Engineer: What surface does this minibinder cover on its target, the Hsp20/alpha crystallin family protein from a Limisphaerales bacterium?

The target sequence is MSQGSASSPQSNNHLTKKVEPAQPVWEPNVDVYVADQCIVIKAEIAGLQRDQLEVLIEGERIIRIRGYRTDICRPPGCRFLMMNISYGPFERVVELPPGYDLTMAKAVYVNGFLQISVPPLPNTTPKNRKTKKSPTKK

The 81-residue starting binder is GADDRWFAYFKRGEDGNKYRAVIMPFNEDSLDEILDFLEELRDDGLFRIIRMILRDAEEYADDEEVLEAVRERAEELLAEE

Predicted structure:
């Protein structure tokens, strides 16, 4: 007995202008962690050229990583014996918790990883300041 | 080297509702783009991003001529703040 239509959250798309953008074929793996009070998004996306990567901050807390990856190392005429690496359009969306200042975000792409760092908002007290200065060694 | 590390800074996009990454490596091929971006940031009052770029260039730019060009321009623009 089929449950009928999945409650498609797609309901979101009642605008008439229906453009069929390239749908992502794969999602990069991502870790999100907090270090030194900054929140960090680390995405595994090796093999990009500069024009193949786009990073957007949308609204207040959404980071969208998207682009496309091509297999530039594939020799013509090869025969695959195993094929597991994903190519083509990709996208990963991450929502950050509140408390971080996206106007101060910055990112680095190196060694096939994209790392986006976002510091905390000024004057927030996420963990309250406990000690205002390091203790003197004695 | 510098071609292996790309920095990205976020500036309001053309639609006004999103911040988009502007990606730049600190190398000769991108130097003109970097300098143009610094001037655009000054015109928009985004001195905090100019300071980020200067700090990153000082730490990561391997090419002394690129570093000096970025440092000189960034410091000149920051003095206008």
């Amino acid at each position: 007995m089929s449950q009928g239509s999945a409650s498609s959250p797609q309901s979101n798309n009642h605008l008439t202008k229906k453009v069929e953008p390239a749908q992502p074929v794969w999602e990069p793996n991502v870790d999100v962690y907090v270090a030194d009070q900054c929140i960090v998004i680390k995405a595994e996306i090796a093999g990009l050229q500069r024009d193949q990567l786009e990073v957007l901050i949308e609204g207040e807390r959404i980071i969208r990583i998207r682009g496309y990856r091509t297999d530039i190392c594939r020799p013509p005429g090869c025969r695959f014996l195993m094929m597991n690496i994903s190519y083509g359009p990709f996208e990963r969306v991450v929502e950050l918790p509140p408390g971080y200042d996206l106007t101060m975000a910055k990112a680095v792409y190196v060694n096939g990883f994209l790392q986006i760092s976002v510091p905390p908002l000024p004057n927030t007290t996420p963990k309250n300041r406990k000690t205002k200065k390091s203790p003197t060694k004695k | 080297g510098a071609d292996d590390r790309w920095f990205a800074y976020f500036k309001r996009g053309e639609d006004g509702n999103k911040y988009r990454a502007v990606i730049m490596p600190f190398n000769e091929d991108s130097l003109d783009e970097i300098l143009d971006f610094l001037e655009e940031l000054r015109d928009d009052g985004l001195f905090r991003i100019i300071r980020m770029i200067l700090r990153d260039a000082e730490e990561y730019a391997d090419d002394e001529e690129v570093l000096e060009a970025v440092r000189e321009r960034a410091e000149e623009l920051l003095a206008e703040e």

Analyst: It covers two strands and their adjoining residues, roughly target L48 to G59 and D101 to V110. Binder strand 1 pairs with the backbone of target A107 and Y109, and binder strand 2 with that of target V55 and I57. Binder F10 reaches hydrophobic residues on both sides. The binder's first helix meets target R50, and its second meets target T103, M104 and K106. All structures and outcomes here are computed, with nothing measured in a lab.

Engineer: With the starting design as the baseline, what does binder mutation P25W do?

Analyst: It is strongly disfavored by the calculation. Binder P25, in the loop after strand 2, rests against target R50, and with tryptophan there the binder has no reliable placement. The loop may need proline's rigidity or lack room for so large a ring.

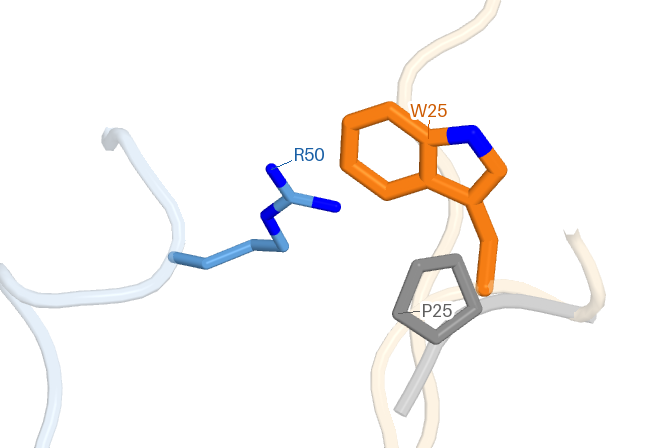
Binder P25W is shown beside target R50, with the old side chain gray, the new one orange and the target blue. Throughout, dashed lines are the polar contacts of just the one model drawn; the discussion ignores those that don't recur across predictions.

Engineer: What about Y19N, in strand 2?

Analyst: The calculation disfavors it heavily. Binder Y19 makes a backbone hydrogen bond with target I57 and lies against I57 and T103. Asparagine loses all of that and only grazes target V55 and L56, while binder F10 loses target I116. The aromatic ring probably helps hold the strand in register, which a short polar side chain does poorly.

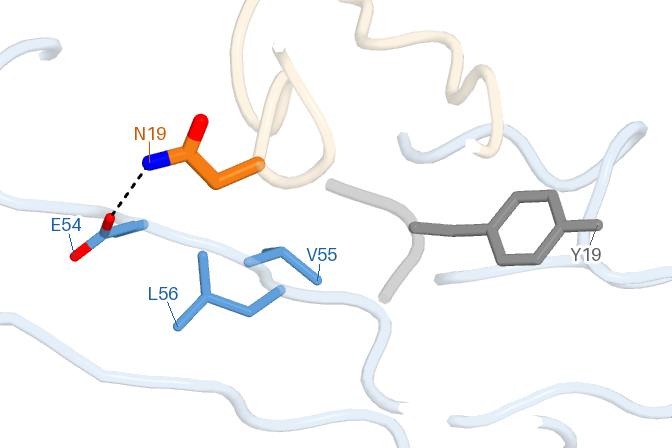
Y19N is shown near target E54, V55 and L56, with the old binder laid onto the new pose.

Engineer: And D56E, in helix 2?

Analyst: This mutant is disfavored by a wide margin. Binder D56 forms a salt bridge with target K106, and with glutamate the predicted arrangement becomes uncertain. The charge is the same, so the extra methylene may spoil the local geometry.

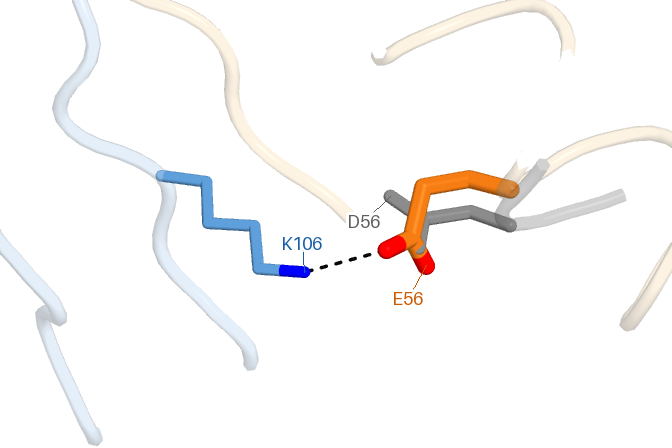
Binder D56E appears with target K106.

Engineer: How does D4L fare, in the loop before strand 1?

Analyst: It is favored by the calculation and becomes the baseline. Aspartate only brushes target Y109, V110 and N111, and leucine brushes the first two. Elsewhere, binder I49 gains contact with target M104, while binder F10 loses target A107 and I116. These shifts don't clearly explain the gain.

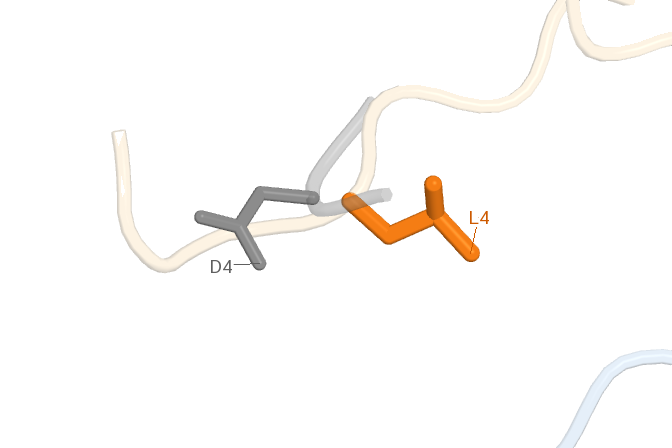
Binder D4L is shown with no target residue close enough to draw.

Engineer: What happens with D56Q on that baseline?

Analyst: The calculation strongly disfavors it. Glutamine lacks the charge for the salt bridge to target K106, and no dependable complex emerges. Glutamate keeps the charge and also fares badly, so the short length of aspartate may matter in both cases.

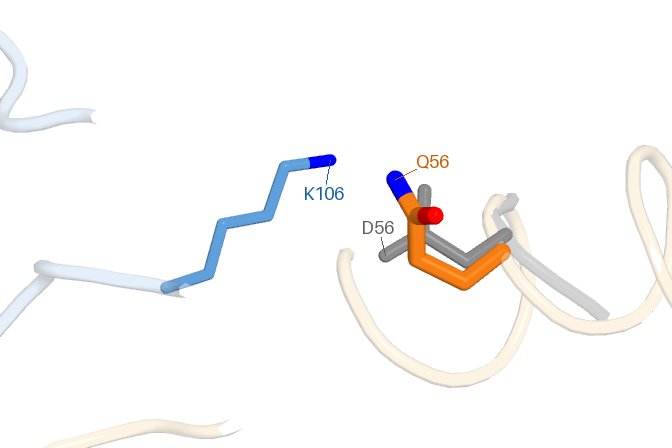
D56Q is shown by target K106, with the mutant laid onto the earlier design's pose.

Engineer: And A8G, in strand 1?

Analyst: That one is favored, and it joins D4L in the baseline. Alanine and glycine both make the backbone hydrogen bond to target A107, so the contacts offer no explanation. Glycine usually costs a strand some stability, but removing the methyl group might let this one settle more comfortably against the target.

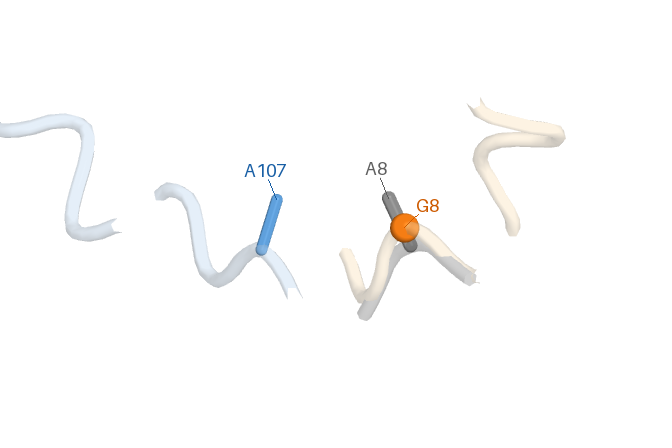
Binder A8G is drawn with target A107.

Engineer: What about G8E, K18R and R20M together?

Analyst: The combination is sharply disfavored. In the baseline, binder G8 pairs with target A107, and binder K18, in a loop, touches target E58. Binder R20, in strand 2, lies against target L56 and forms a salt bridge with target E54. The mutant cannot be placed with confidence. A charged side chain at position 8 could crowd the strand pairing, but none of the three mutations is tested alone.

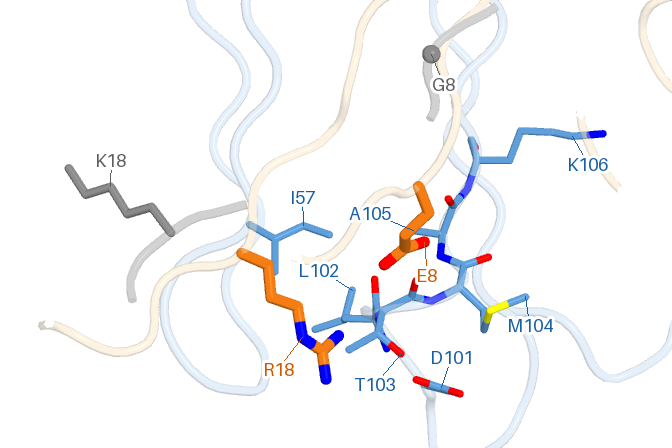
G8E and K18R are shown with target I57 and D101 through K106, the mutant laid onto the earlier design's pose.

Engineer: How does M24F, at the end of strand 2, come out?

Analyst: The calculation favors it, so it is carried forward. Methionine and phenylalanine each make only glancing contact with target R50, and binder N17 loses a backbone hydrogen bond to target G59. The interface contacts don't account for the improvement. Phenylalanine might support the binder's own fold.

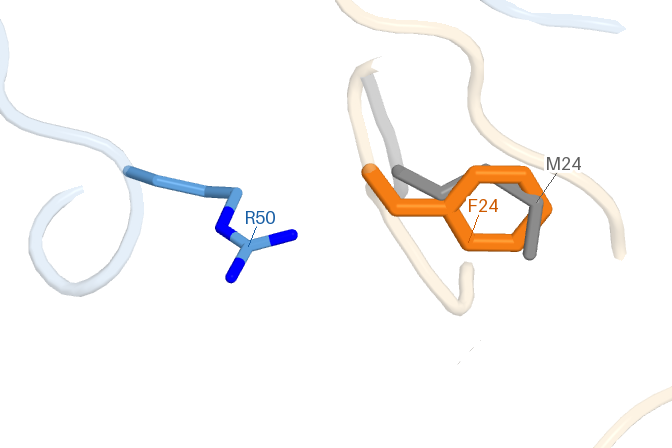
Binder M24F appears near target R50.

Engineer: What do L4I, G8Q and I23R do as a set?

Analyst: They are heavily disfavored by the calculation. Binder L4 is peripheral, but G8 pairs with target A107, and binder I23, in strand 2, sits against target R50 and L53 with a backbone hydrogen bond to R50. The mutant has no trustworthy docking position. Arginine at 23 might repel target R50, and glutamine might crowd position 8, though the effects can't be separated.

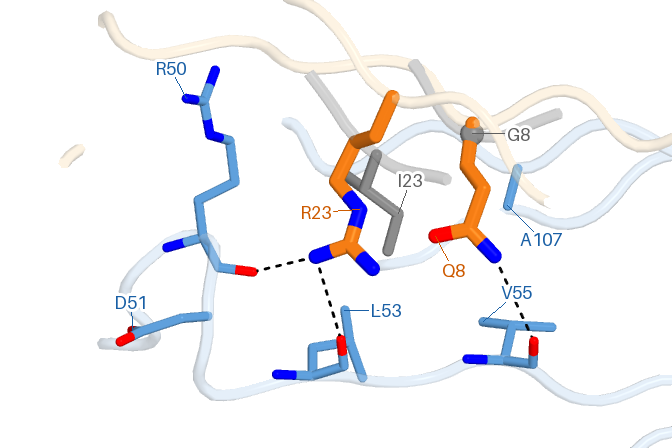
I23R and G8Q are shown with target R50, D51, L53, V55 and A107.

Engineer: And L4D, R20Y and L46A?

Analyst: This mutant is favored and becomes the baseline, which returns position 4 to aspartate. Binder R20 has a salt bridge with target E54 but also sits near the like charge of target R66. Tyrosine lies against target E54 and L56, plausibly offering a broad surface without that repulsion. Binder position 4 still only skims target Y109 and V110, and loop position 46 has no steady target contact before or after. Binder F10 gains target L56 and loses K106, and binder M52 loses target M104. R20Y makes the most direct interface change, but the credit belongs to the set.

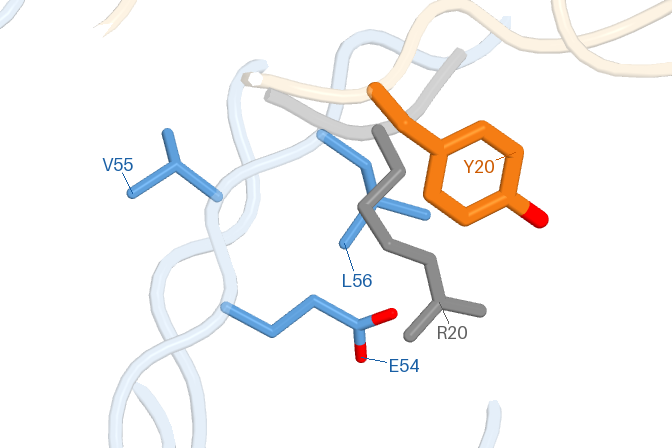
Binder R20Y is drawn with target E54, V55 and L56.

Engineer: What about E33Y, in helix 1?

Analyst: The calculation is about indifferent, so the baseline stays. Binder E33 has a salt bridge with target R50, whereas tyrosine makes no lasting contact. Binder I23 also loses its hydrogen bond to R50, and binder R5 its contact with target V108. The salt bridge appears dispensable here, perhaps because an exposed ion pair competes with water.

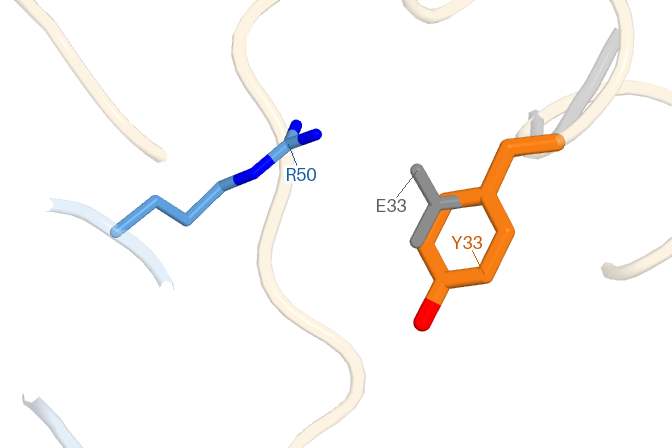
Binder E33Y is shown with target R50.

Engineer: How do Y9W, Y20G and E33A fare together?

Analyst: They are strongly disfavored. At binder position 9, in strand 1, either ring contacts target K106. Glycine at 20 gives up tyrosine's packing against target E54 and L56 and merely grazes V55 and L56, while alanine at 33 drops the salt bridge to target R50. Binder F10 also loses target L56, binder I23 its hydrogen bond to R50, and binder D56 its packing against target K106. Since E33Y tolerates losing that salt bridge, Y20G is a reasonable suspect, though unproven.

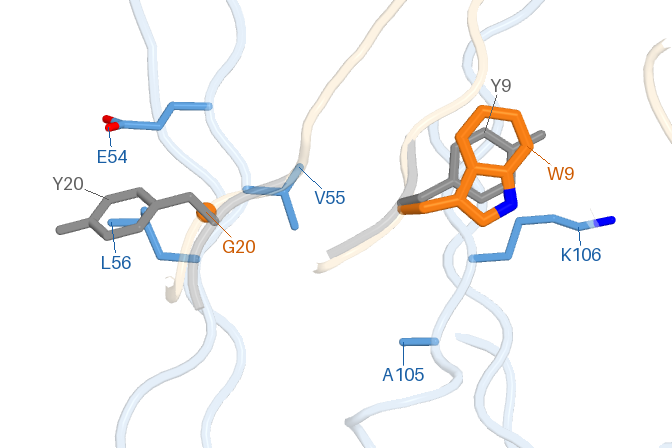
Y20G and Y9W appear with target E54, V55, L56, A105 and K106.

Engineer: And R5V, just before strand 1?

Analyst: It is neither favored nor disfavored, and is not kept. Binder R5 lies across target V108 and V110, while valine reaches only V110. A smaller nonpolar contact seems sufficient at this edge.

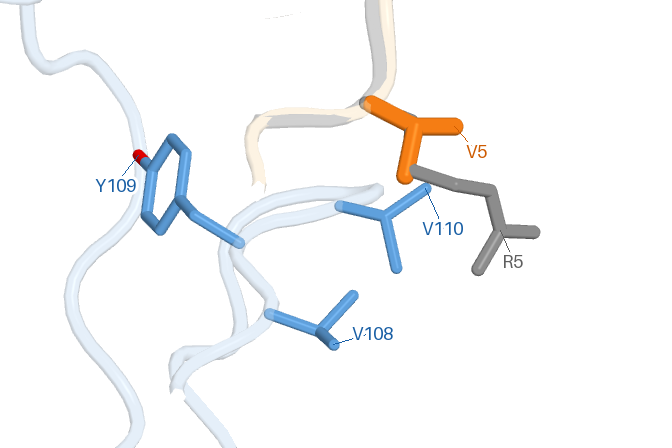
Binder R5V is drawn beside target V108, Y109 and V110.

Engineer: What does M52I do in helix 2?

Analyst: It comes out about level, so methionine stays. Binder M52 leans on target K106 in this baseline, and the shorter, branched isoleucine only brushes target M104 and K106. That packing apparently contributes little.

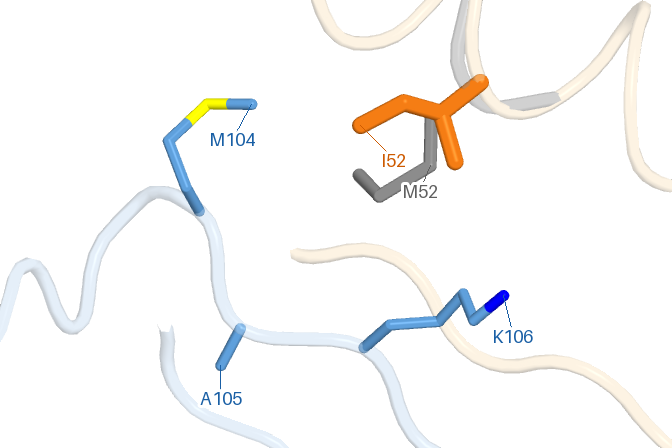
Binder M52I is shown near target M104, A105 and K106.

Engineer: And R48M, in the same helix?

Analyst: The calculation shows no real preference, and the baseline holds. Binder R48 forms a salt bridge with target D101 and contacts target M104. Methionine keeps only the M104 contact, and binder M52 regains its own contact with M104. Either the charge matters little or the added packing offsets its loss.

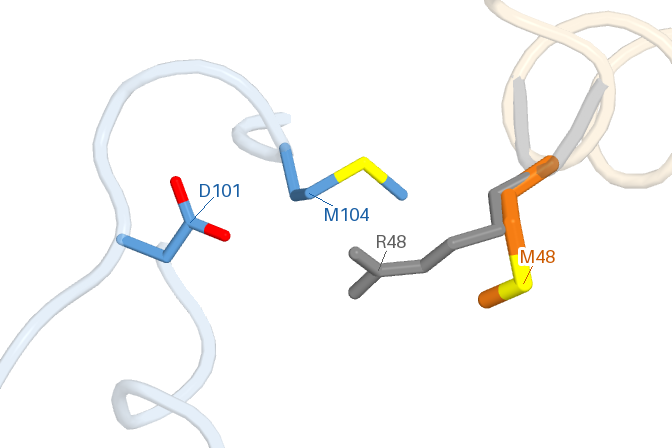
Binder R48M appears with target D101 and M104.

Engineer: What about R5M, N17L and R48H together?

Analyst: The outcome is essentially unchanged, and none is carried forward. Methionine at 5 keeps arginine's contacts with target V108 and V110. In the loop before strand 2, binder N17 skims target I57 and G59, and leucine skims just I57. Histidine at 48 stays against target M104 and trades the salt bridge with target D101 for a hydrogen bond to the backbone of target T103. Binder F10 gains target K106 and binder M52 gains M104, while binder Y19 loses T103. These exchanges may balance, or each may be minor.

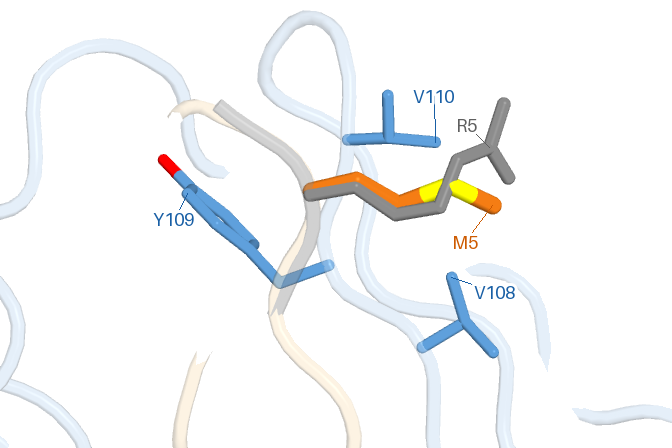
Binder R5M is drawn with target V108, Y109 and V110.

Engineer: Which design is best overall?

Analyst: The one carrying A8G, R20Y, M24F and L46A. The calculation strongly favors it over the start, and its interface is predicted with confidence.

Its sequence is GADDRWFGYFKRGEDGNKYYAVIFPFNEDSLDEILDFLEELRDDGAFRIIRMILRDAEEYADDEEVLEAVRERAEELLAEE

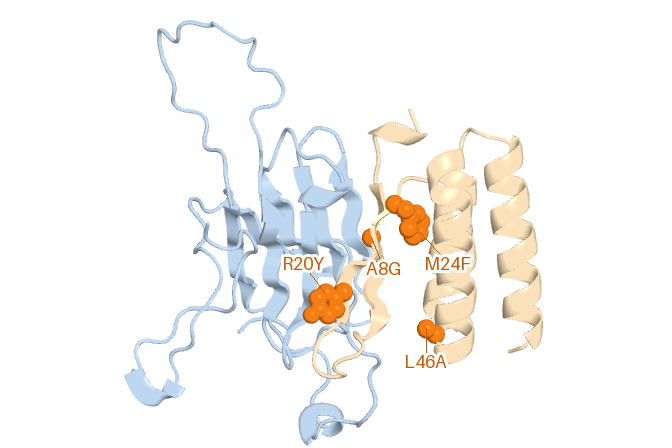
The whole final complex shows the target in pale blue and the binder in pale orange, with side chains that differ from the start as orange spheres.

Engineer: So what does this target want from a binder?

Analyst: The predictions favor two paired strands, with binder W6 and G8 bonded to the backbone of target Y109 and A107, and binder Y19 and A21 to that of target I57 and V55. Aromatic and nonpolar side chains cover this framework: binder W6 against target L48 to R50, F10 against target V55 to I57 and A105, Y19 against target I57 and T103, and I23 against target R50 and L53. Of those four, only Y19 is tested alone.

They also favor binder glycine at 8, phenylalanine at 24, proline at 25 and aspartate at 56, facing target K106. Tyrosine at 20 belongs to a favored combination. Binder positions 5, 33, 48 and 52 tolerate the single mutations tried, even where a salt bridge disappears.

The predictions argue against asparagine at 19, tryptophan at 25, and glutamate or glutamine at 56. Less certainly, since the evidence comes from combinations, they argue against long polar side chains at 8, glycine at 20 and arginine at 23.